# Mutating a nanobody against Naesvirus Gp64

The target is Gp64 from Naesvirus, possibly just one domain of it.

Target sequence: MPQPTNTELAARYKKLPVDQFTITELTDALGVEVSAALLGTSKRAVYTVRNTNVLGIERHKLLIDAVRSKETECRERLLFMLQRRERREASRAAKAARADDKQ

Starting nanobody, numbered sequentially rather than by an antibody scheme: QVQLQESGGGLVQAGGSLRLSCAASGSIRSILSMGWYRQAPGKQRELLASINGDDKKYYADSVKDRFTISRDNAKNTVYLQINSLKPEDTAVYYCNSITTDSDYDFNVYWGQGTQVTVSS

Predicted starting complex, target first:
């Protein structure tokens, strides 16, 4: 399946029910440090479950319930992080294009 | 800034009970979660129970039948009732709070811990 565009992600974060968020989306909404604290684990372990997208049903529900309790803040955080990611990707692409031109 | 103060730990015989308290103070806009954790020497810290701002509760399977979390919203205080204590429950018990301050970021605060020692 093609990767979603940033416009599609922004629409998703405004509309999609929280119980359909991926582990990456839940942990971006809360922050990795906050997610580690909620789960009682390390930041490294949080990055691992983001990559594997595997988390037990009770721990997955724990994250969903946390996001729901502060849903407006969490959705705004997701949109903010998307915008920052876009700016960083645009900056890296511009640098890479200039490096190629220098040959 | 938020400060957390745990209390209620101590020495207790096996089969006994304790009620731990954790009071949050300082600049608190709202609370996402408060939770209880423990760490025994040489072991990793483990989540025991948590309670969200909307009062939804979580318990680890290992303690679900013996521990009860509750909160007094008026006092920003969370409690952990720990019953039927066993020597293997001996640990330092920590409270945390995850709060919003003056922006939309969440911050994690930890208490200093309270020792629980269960003698046989």
């Amino acid at each position: 399946m093609p990767q979603p565009t940033n416009t599609e992600l922004a629409a998703r974060y405004k509309k999609l029910p929280v119980d359909q968020f991926t582990i990456t989306e839940l942990t971006d909404a809360l922050g990795v440090e906050v997610s580690a604290a909620l789960l009682g684990t390390s930041k490294r372990a949080v990055y691992t479950v983001r990559n594997t997208n595997v988390l037990g049903i009770e721990r997955h529900k724990l994250l969903i319930d946390a996001v729901r309790s502060k849903e407006t803040e969490c959705r705004e955080r997701l949109l903010f992080m998307l915008q920052r990611r876009e700016r960083r990707e645009a900056s890296r692409a511009a640098k890479a294009a200039r490096a190629d031109d220098k040959q | 800034q938020v400060q957390l103060q745990e209390s209620g730990g101590g020495l207790v015989q096996a089969g006994g009970s304790l009620r731990l308290s954790c009071a949050a103070s300082g600049s608190i806009r709202s609370i996402l979660s408060m939770g209880w954790y423990r760490q025994a020497p040489g072991k990793q810290r483990e989540l025991l129970a948590s309670i969200n701002g909307d009062d939804k509760k979580y318990y680890a399977d290992s303690v679900k039948d013996r521990f009860t979390i509750s909160r007094d919203n008026a006092k920003n205080t969370v409690y952990l009732q720990i019953n039927s204590l066993k020597p293997e429950d001996t640990a330092v018990y920590y409270c945390n709070s995850i709060t919003t301050d003056s922006d939309y970021d969440f911050n994690v605060y930890w208490g200093q811990g309270t020792q629980v020692t269960v003698s046989s």

Every structure and binding verdict here was predicted by computer, and none was measured.

## N52L and Y104G

The binder's N52, in CDR2, only grazed target D65, A66 and S69, while Y104, in CDR3, rested against target R77 and F80. Predicted binding strength was higher than for the starting design, and both mutations were carried forward.

L52 settled against target L62 and D65, G104 hardly reached the target, and binder D54 lost its packing with S69. Leucine plausibly suited the hydrophobic L62, though either mutation could have supplied the gain.

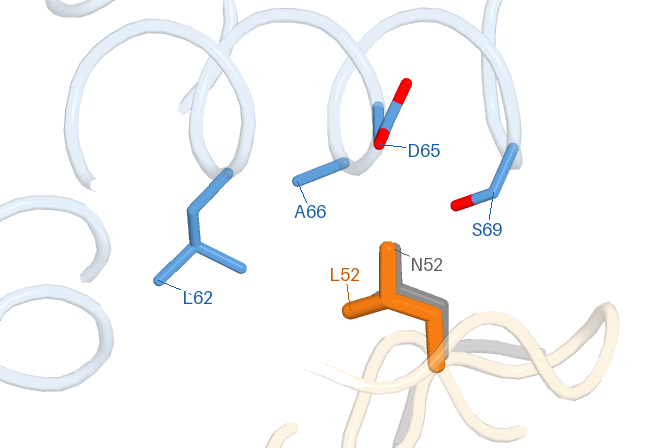
N52L beside target L62, D65, A66 and S69, with the old side chain gray, the new one orange and target residues blue. Here and below, any dashes link polar atoms that lie close in one sampled model; the text follows the consensus of the predictions, so the two can differ.

## L32I and K56Y

In CDR1, L32 lay against target A66 and K70, and in CDR2, K56 formed a salt bridge with target D65. Predicted recognition was far poorer than for the best design so far.

The variant could not be placed reliably on the target. Tyrosine cannot keep the salt bridge, and isoleucine branches closer to the backbone than leucine, so either might have spoiled the fit.

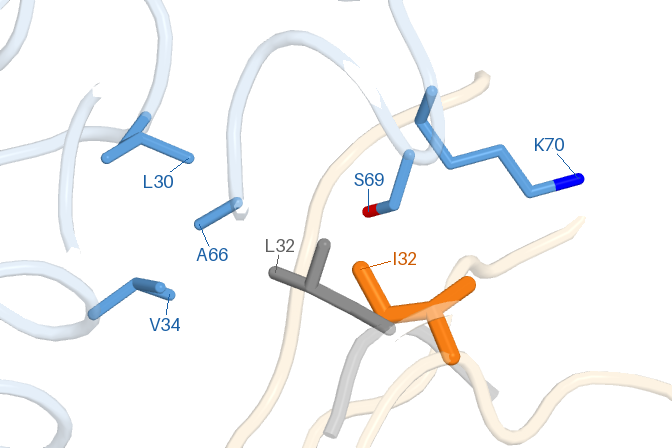
L32I with target L30, V34, A66, S69 and K70.

## T100R and D105N

Both positions are in CDR3, where T100 skimmed target K70 and E73, and D105 paired with target R77. Together, the mutations impaired modelled binding.

R100 made a salt bridge with E73, but N105 held no lasting contact. Binder Y58 gained a hydrogen bond to target K61, while binder F106 slipped off target L30 and C74. The new polar contacts may not have repaid that lost hydrophobic packing.

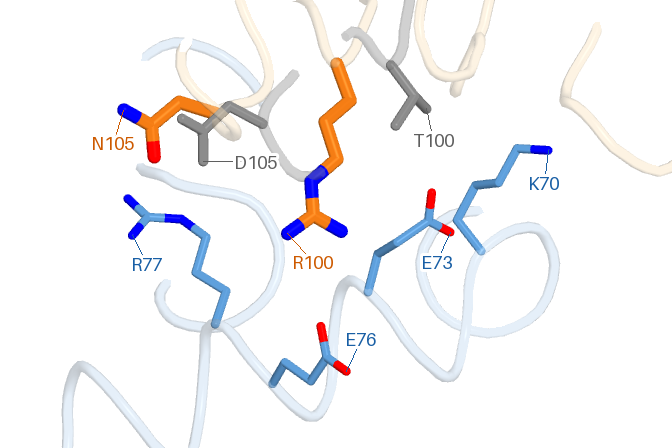
T100R and D105N with target K70, E73, E76 and R77.

## D54G and F106Q

D54, in CDR2, brushed target S69, whereas F106, in CDR3, nestled among target L30, V34, K70 and C74. The predicted effect was unfavorable for binding.

The nanobody shifted, with Q106 hydrogen bonding to the target backbone at L30, V32, E33 and V34, and G54 just reaching K70. Binder L32 left A66 and K70 for V34, and binder Y37 lost its bond to the target's A37 backbone. Glutamine seemed a poor substitute for a ring in this largely nonpolar site.

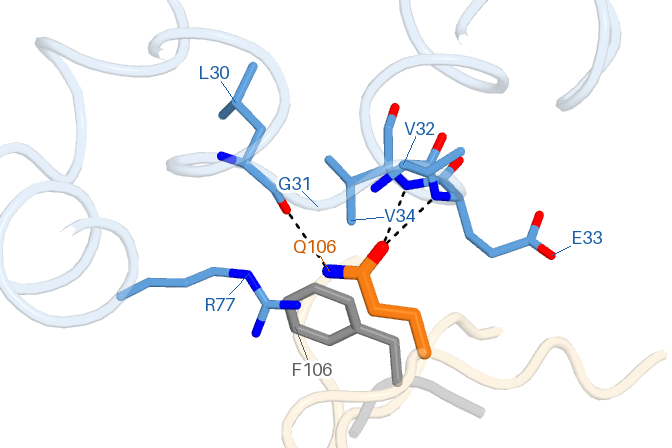
F106Q with target L30, G31, V32, E33, V34 and R77, the old binder laid onto the new pose.

## L32V and F106G

These mutations shrank two hydrophobic residues that both touched target K70, with L32 also meeting A66, and F106 meeting L30, V34 and C74. The model expected greatly diminished binding.

No trustworthy arrangement of the complex emerged. Shortening the leucine and deleting the ring probably left too little to fill this stretch of the interface.

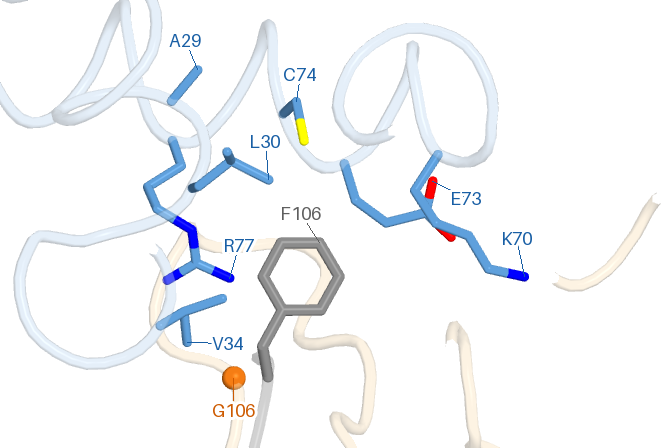
F106G with target L30, V34, K70 and C74, the variant laid onto the earlier design's pose.

## S33K and G104I

S33, in CDR1, made glancing contact with target L38, as G104 did with E73 and R77. In the prediction, this candidate looked like a much worse binder than the best design so far.

K33 leaned on L38, and I104 on E76, R77 and F80. However, binder Y37 lost target G40, and F106 lost target L30. The added bulk may have disturbed more valuable contacts nearby.

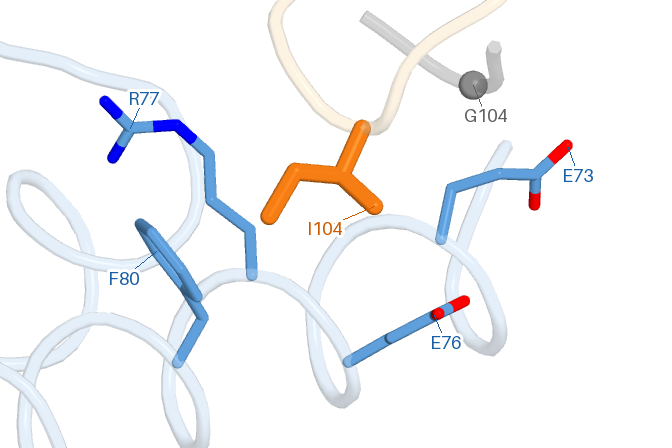
G104I with target E73, E76, R77 and F80.

## S33R and F106L

Here the small S33, at the edge of target L38, was enlarged, and F106 gave up the ring that spanned L30, V34, K70 and C74. Computed binding strength fell far below that of the best design so far.

R33 lay against L38 and hydrogen bonded to the A37 backbone. L106 kept L30 and V34 but missed K70 and C74. Hydrophobicity alone may be insufficient at 106, although burying a charge at 33 could also have been costly.

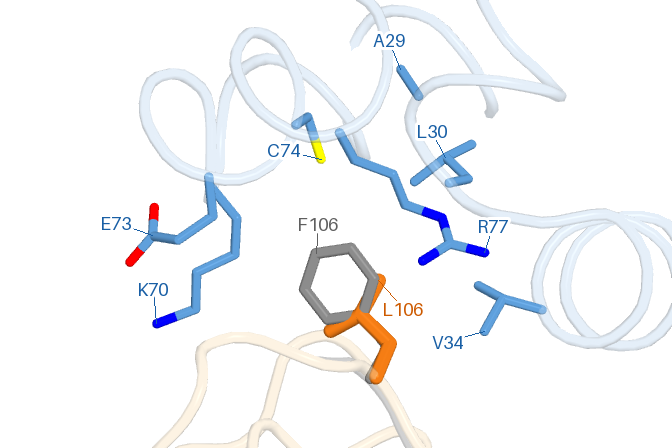
F106L with target L30, V34, K70 and C74.

## L32R and Y58F

L32 sat against target A66 and K70, and Y58, in CDR2, against target L62. Modelled recognition of the target was much poorer.

The prediction found no dependable binding position. Arginine would bring positive charge close to K70, which seems a likelier problem than losing the tyrosine hydroxyl, but the two were not separated.

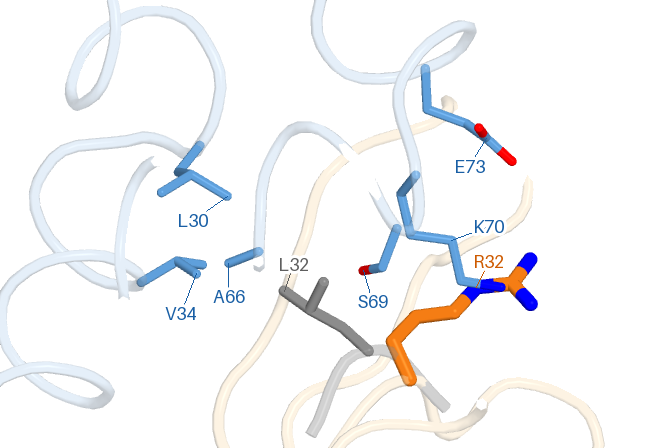
L32R with target V34, A66, S69 and K70, the variant laid onto the earlier design's pose.

## S30N and G104D

S30, in CDR1, hydrogen bonded to target K70, and G104 lay lightly by E73 and R77. Introducing the pair weakened predicted binding.

N30 only brushed K70, D104 found no stable partner, and binder F106 lost target L30. Replacing glycine may have altered the CDR3 loop enough to loosen F106.

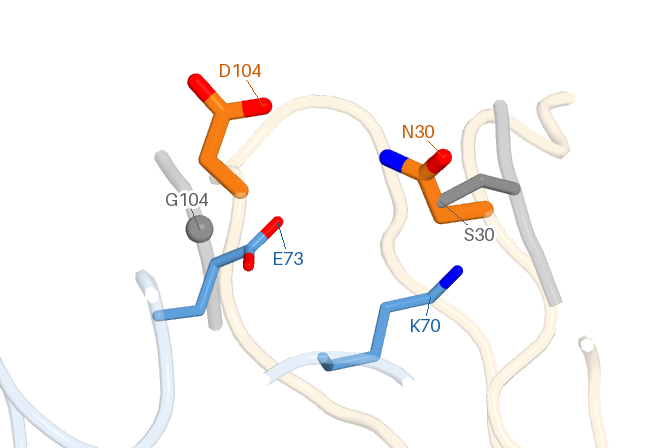
S30N and G104D with target K70 and E73.

## S30P and D105N

These mutations replaced two polar partners of the target: S30, hydrogen bonded to K70, and D105, salt bridged to R77. The computed effect was favorable for binding, and this candidate became the best design so far.

Both of those interactions disappeared, so neither was essential. Instead, binder Y37 gained packing with target L38, and binder N96 a hydrogen bond to the A37 backbone, although binder D61 drew near the similarly charged target E58. Proline may have stiffened CDR1 and helped seat the nanobody, but its share of the gain is unknown.

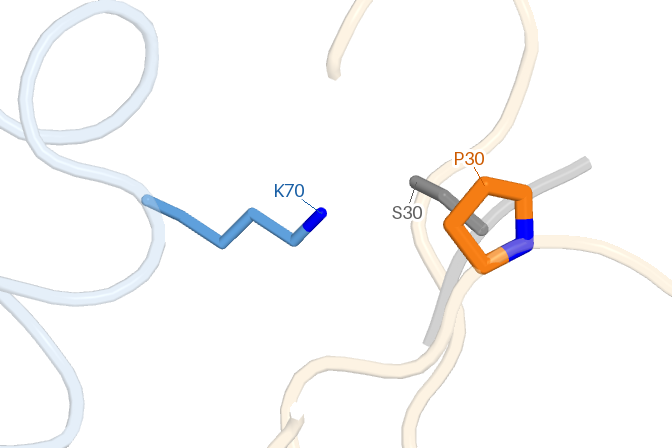
S30P beside target K70.

## D54N and F106S

D54 was still marginal at target S69, and F106 still filled the space among L30, V34, K70 and C74. Given these mutations, the model expected sharply reduced binding.

N54 behaved much like the aspartate, but S106 only skimmed V34 and R77, and binder L32 lost K70. The missing ring was the more likely cause.

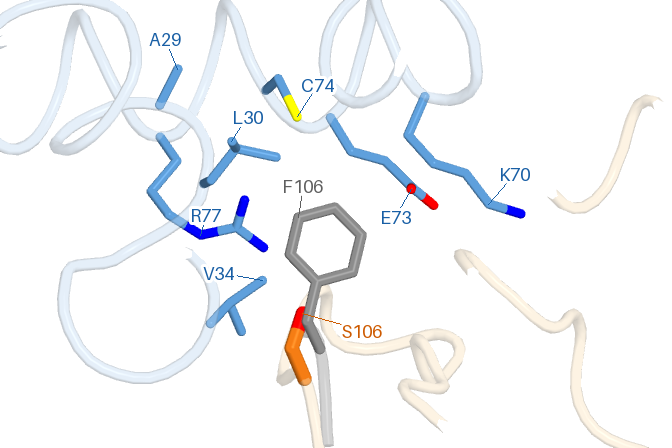
F106S with target L30, V34, K70, C74 and R77.

## K56H and Y58D

K56 held its salt bridge to target D65, while Y58 now covered target E58, R59 and L62. The variant looked like a worse binder in the model.

H56 hydrogen bonded to K61 and D65. D58 formed a salt bridge with K61 and still touched L62, but sat near the negative D65. That repulsion and the loss of the lysine's charge may have outweighed the new bonds.

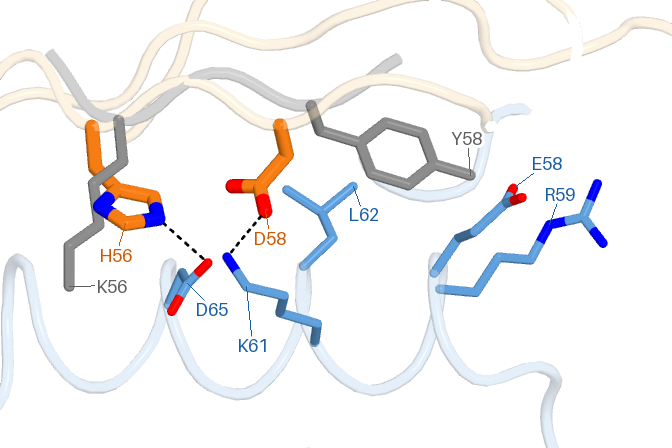
Y58D and K56H with target E58, R59, K61, L62 and D65.

## G104T and V108I

In CDR3, G104 scarcely met target E73, while V108 fitted against target V34 and A37. Predicted binding strength was far lower than for the best design so far.

T104 made a backbone hydrogen bond to R77, and I108 extended to E33, but binder N96 lost its bond to the A37 backbone. Even modest extra bulk may have unsettled CDR3.

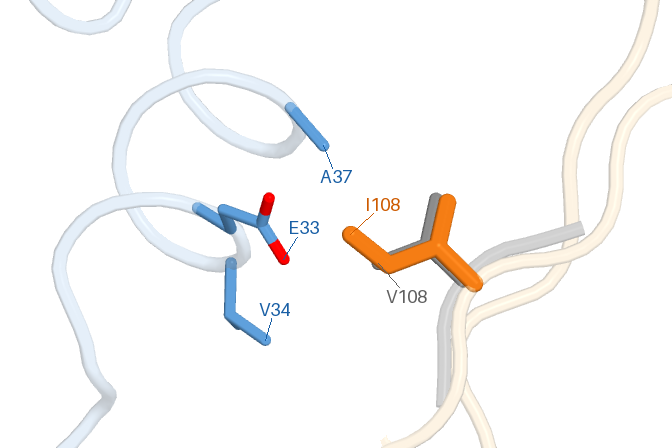
V108I with target E33, V34 and A37.

## L52N and T100D

L52, which rested on target D65, reverted to asparagine, and T100, on the fringe of K70 and E73, became acidic. Recognition of the target was predicted to be much poorer.

N52 bonded to the D65 backbone, while D100 paired with K70 at the price of approaching E73. Binder K56 lost its salt bridge to D65, and Y37 its packing with L38. This fitted a preference for leucine at 52, though D100 could share the blame.

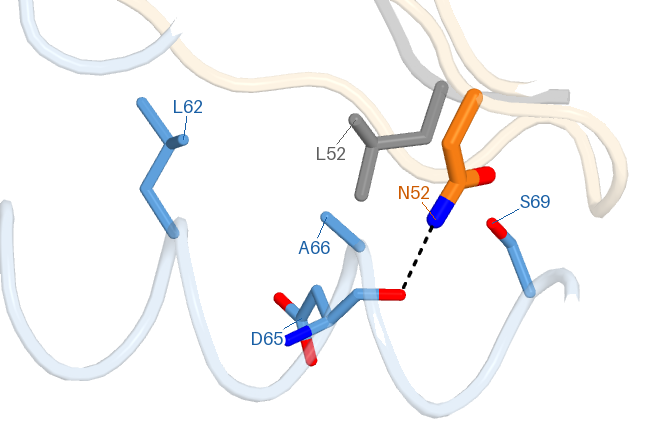
L52N with target L62, D65, A66 and S69.

## P30V and G104E

Both old residues touched the target only lightly, P30 at K70 and G104 at E73. The mutations severely impaired computed binding.

V30 pressed against K70, but E104 put negative charge beside E73. Binder Y37 lost its contacts with L38 and G40, suggesting that repulsion or changed loop shapes had affected the seating of the whole nanobody.

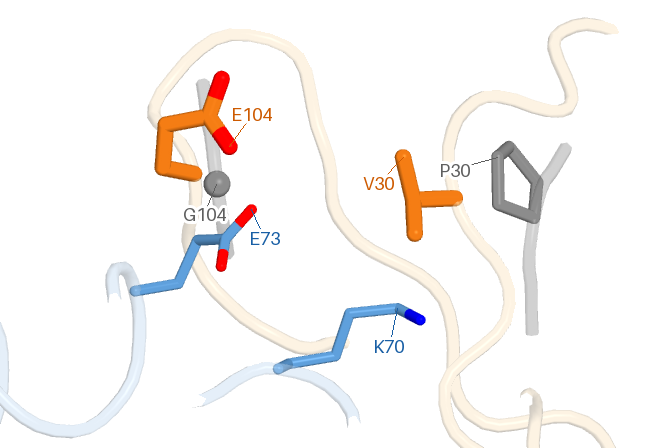
G104E and P30V with target K70 and E73.

## D54S and I98V

D54 just reached target S69, while I98, in CDR3, lay across target V34 and L38. The modelled effect on binding was strongly unfavorable.

S54 had no persistent contact, and V98 kept V34 but lost L38. Trimming a methyl group may have left a hydrophobic gap, although that small change does not fully explain so large a drop.

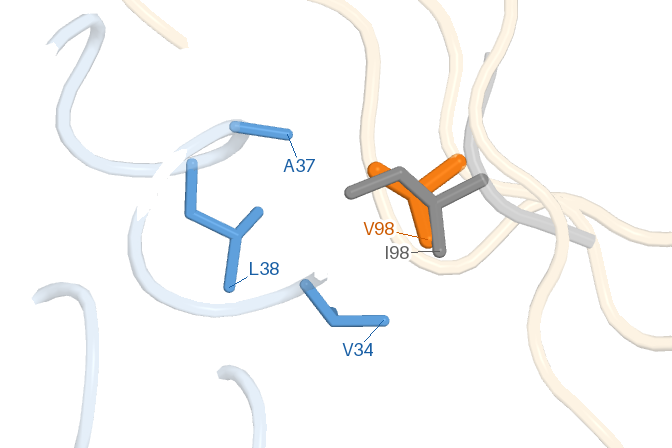
I98V with target V34, A37 and L38.

## Y58R and V108I

Y58 lay over target E58, R59 and L62, and V108 against V34 and A37. The model expected binding to be greatly diminished.

R58 made a salt bridge with E58 and kept L62, while I108 touched E33 and V34 but not A37. Binder Y37 lost L38 and G40. Both candidates carrying V108I had lost contacts around target A37 and L38, hinting that isoleucine crowded this region.

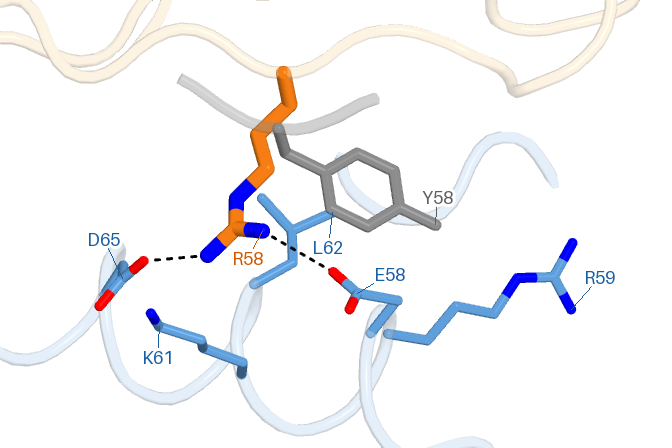
Y58R with target E58, R59, K61, L62 and D65.

## S33A and Y58H

S33 grazed target L38, and Y58 covered E58, R59 and L62. The variant looked like neither a better nor a worse binder in the prediction, so the best design so far was retained.

A33 stayed peripheral to L38. H58 kept L62, reached K61 and hydrogen bonded to D65. A small residue at 33 and a different polar ring at 58 appeared tolerable together.

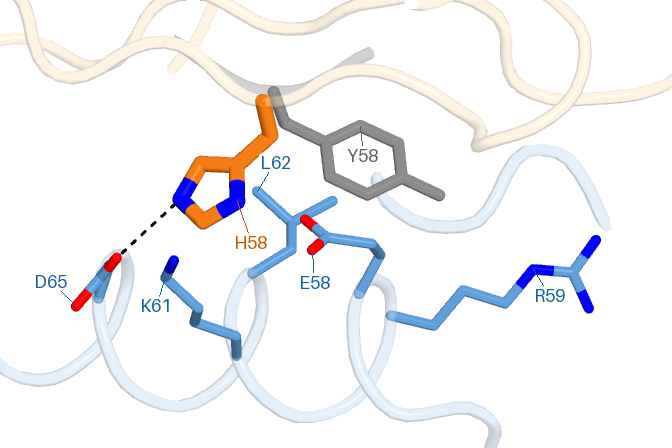
Y58H with target E58, R59, K61, L62 and D65.

## S50Y and N96L

S50, in CDR2, lightly touched target L38 and L62, while N96, in CDR3, hydrogen bonded to the A37 backbone. Predicted binding strength was far below that of the best design so far.

Y50 bonded to that backbone and met L38, but L96 hardly touched A37. Binder Y37 lost L38, and binder Y58 lost target E58. The new tyrosine may have displaced Y37, and leucine could not reproduce asparagine's side-chain bonding.

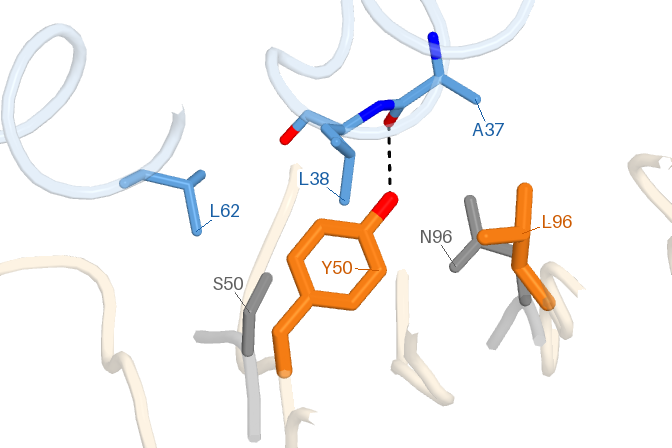
S50Y and N96L with target A37, L38 and L62.

## What the predictions favor against Gp64

The best design overall carried S30P, N52L, Y104G and D105N. It had a confidently modelled interface and was predicted to bind far better than the starting nanobody.

Final sequence: QVQLQESGGGLVQAGGSLRLSCAASGSIRPILSMGWYRQAPGKQRELLASILGDDKKYYADSVKDRFTISRDNAKNTVYLQINSLKPEDTAVYYCNSITTDSDGNFNVYWGQGTQVTVSS

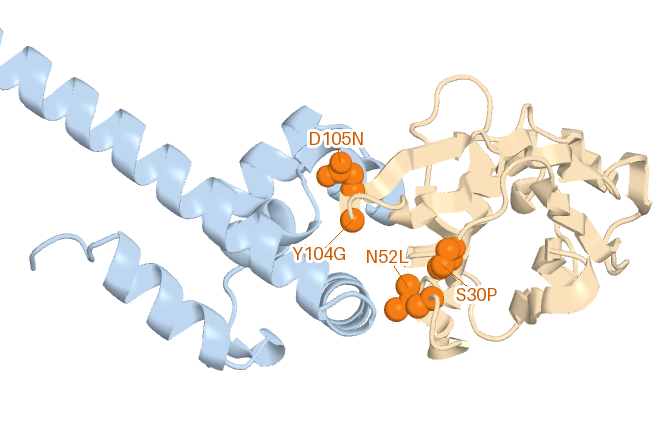
The final complex, with the target pale blue, the binder pale orange and side chains that differ from the start as orange spheres.

Mutations always came in pairs, so individual preferences are inferences. The predictions favor a hydrophobic center: binder F106 spanning target L30, V34, K70 and C74, with L32 against A66 and K70. Every candidate replacing either fared worse. Beside them, I98 and V108 cover the helical patch of V34, A37 and L38, where exact side-chain size seems to matter.

The target backbone at A37 and L38 suits hydrogen bonding from binder Y37 and N96, with framework L47 and W110 packing nearby. Around target L62 and D65, the predictions favor leucine at 52, a positive lysine at 56, and tyrosine or histidine at 58.

They also favor small residues at binder positions 33 and 50 and glycine at 104, and accommodate proline at 30 and asparagine at 105. Avoid acidic side chains near target D65 or E73, and avoid trading central packing for peripheral salt bridges, since new charge pairs repeatedly accompanied poorer predicted binding.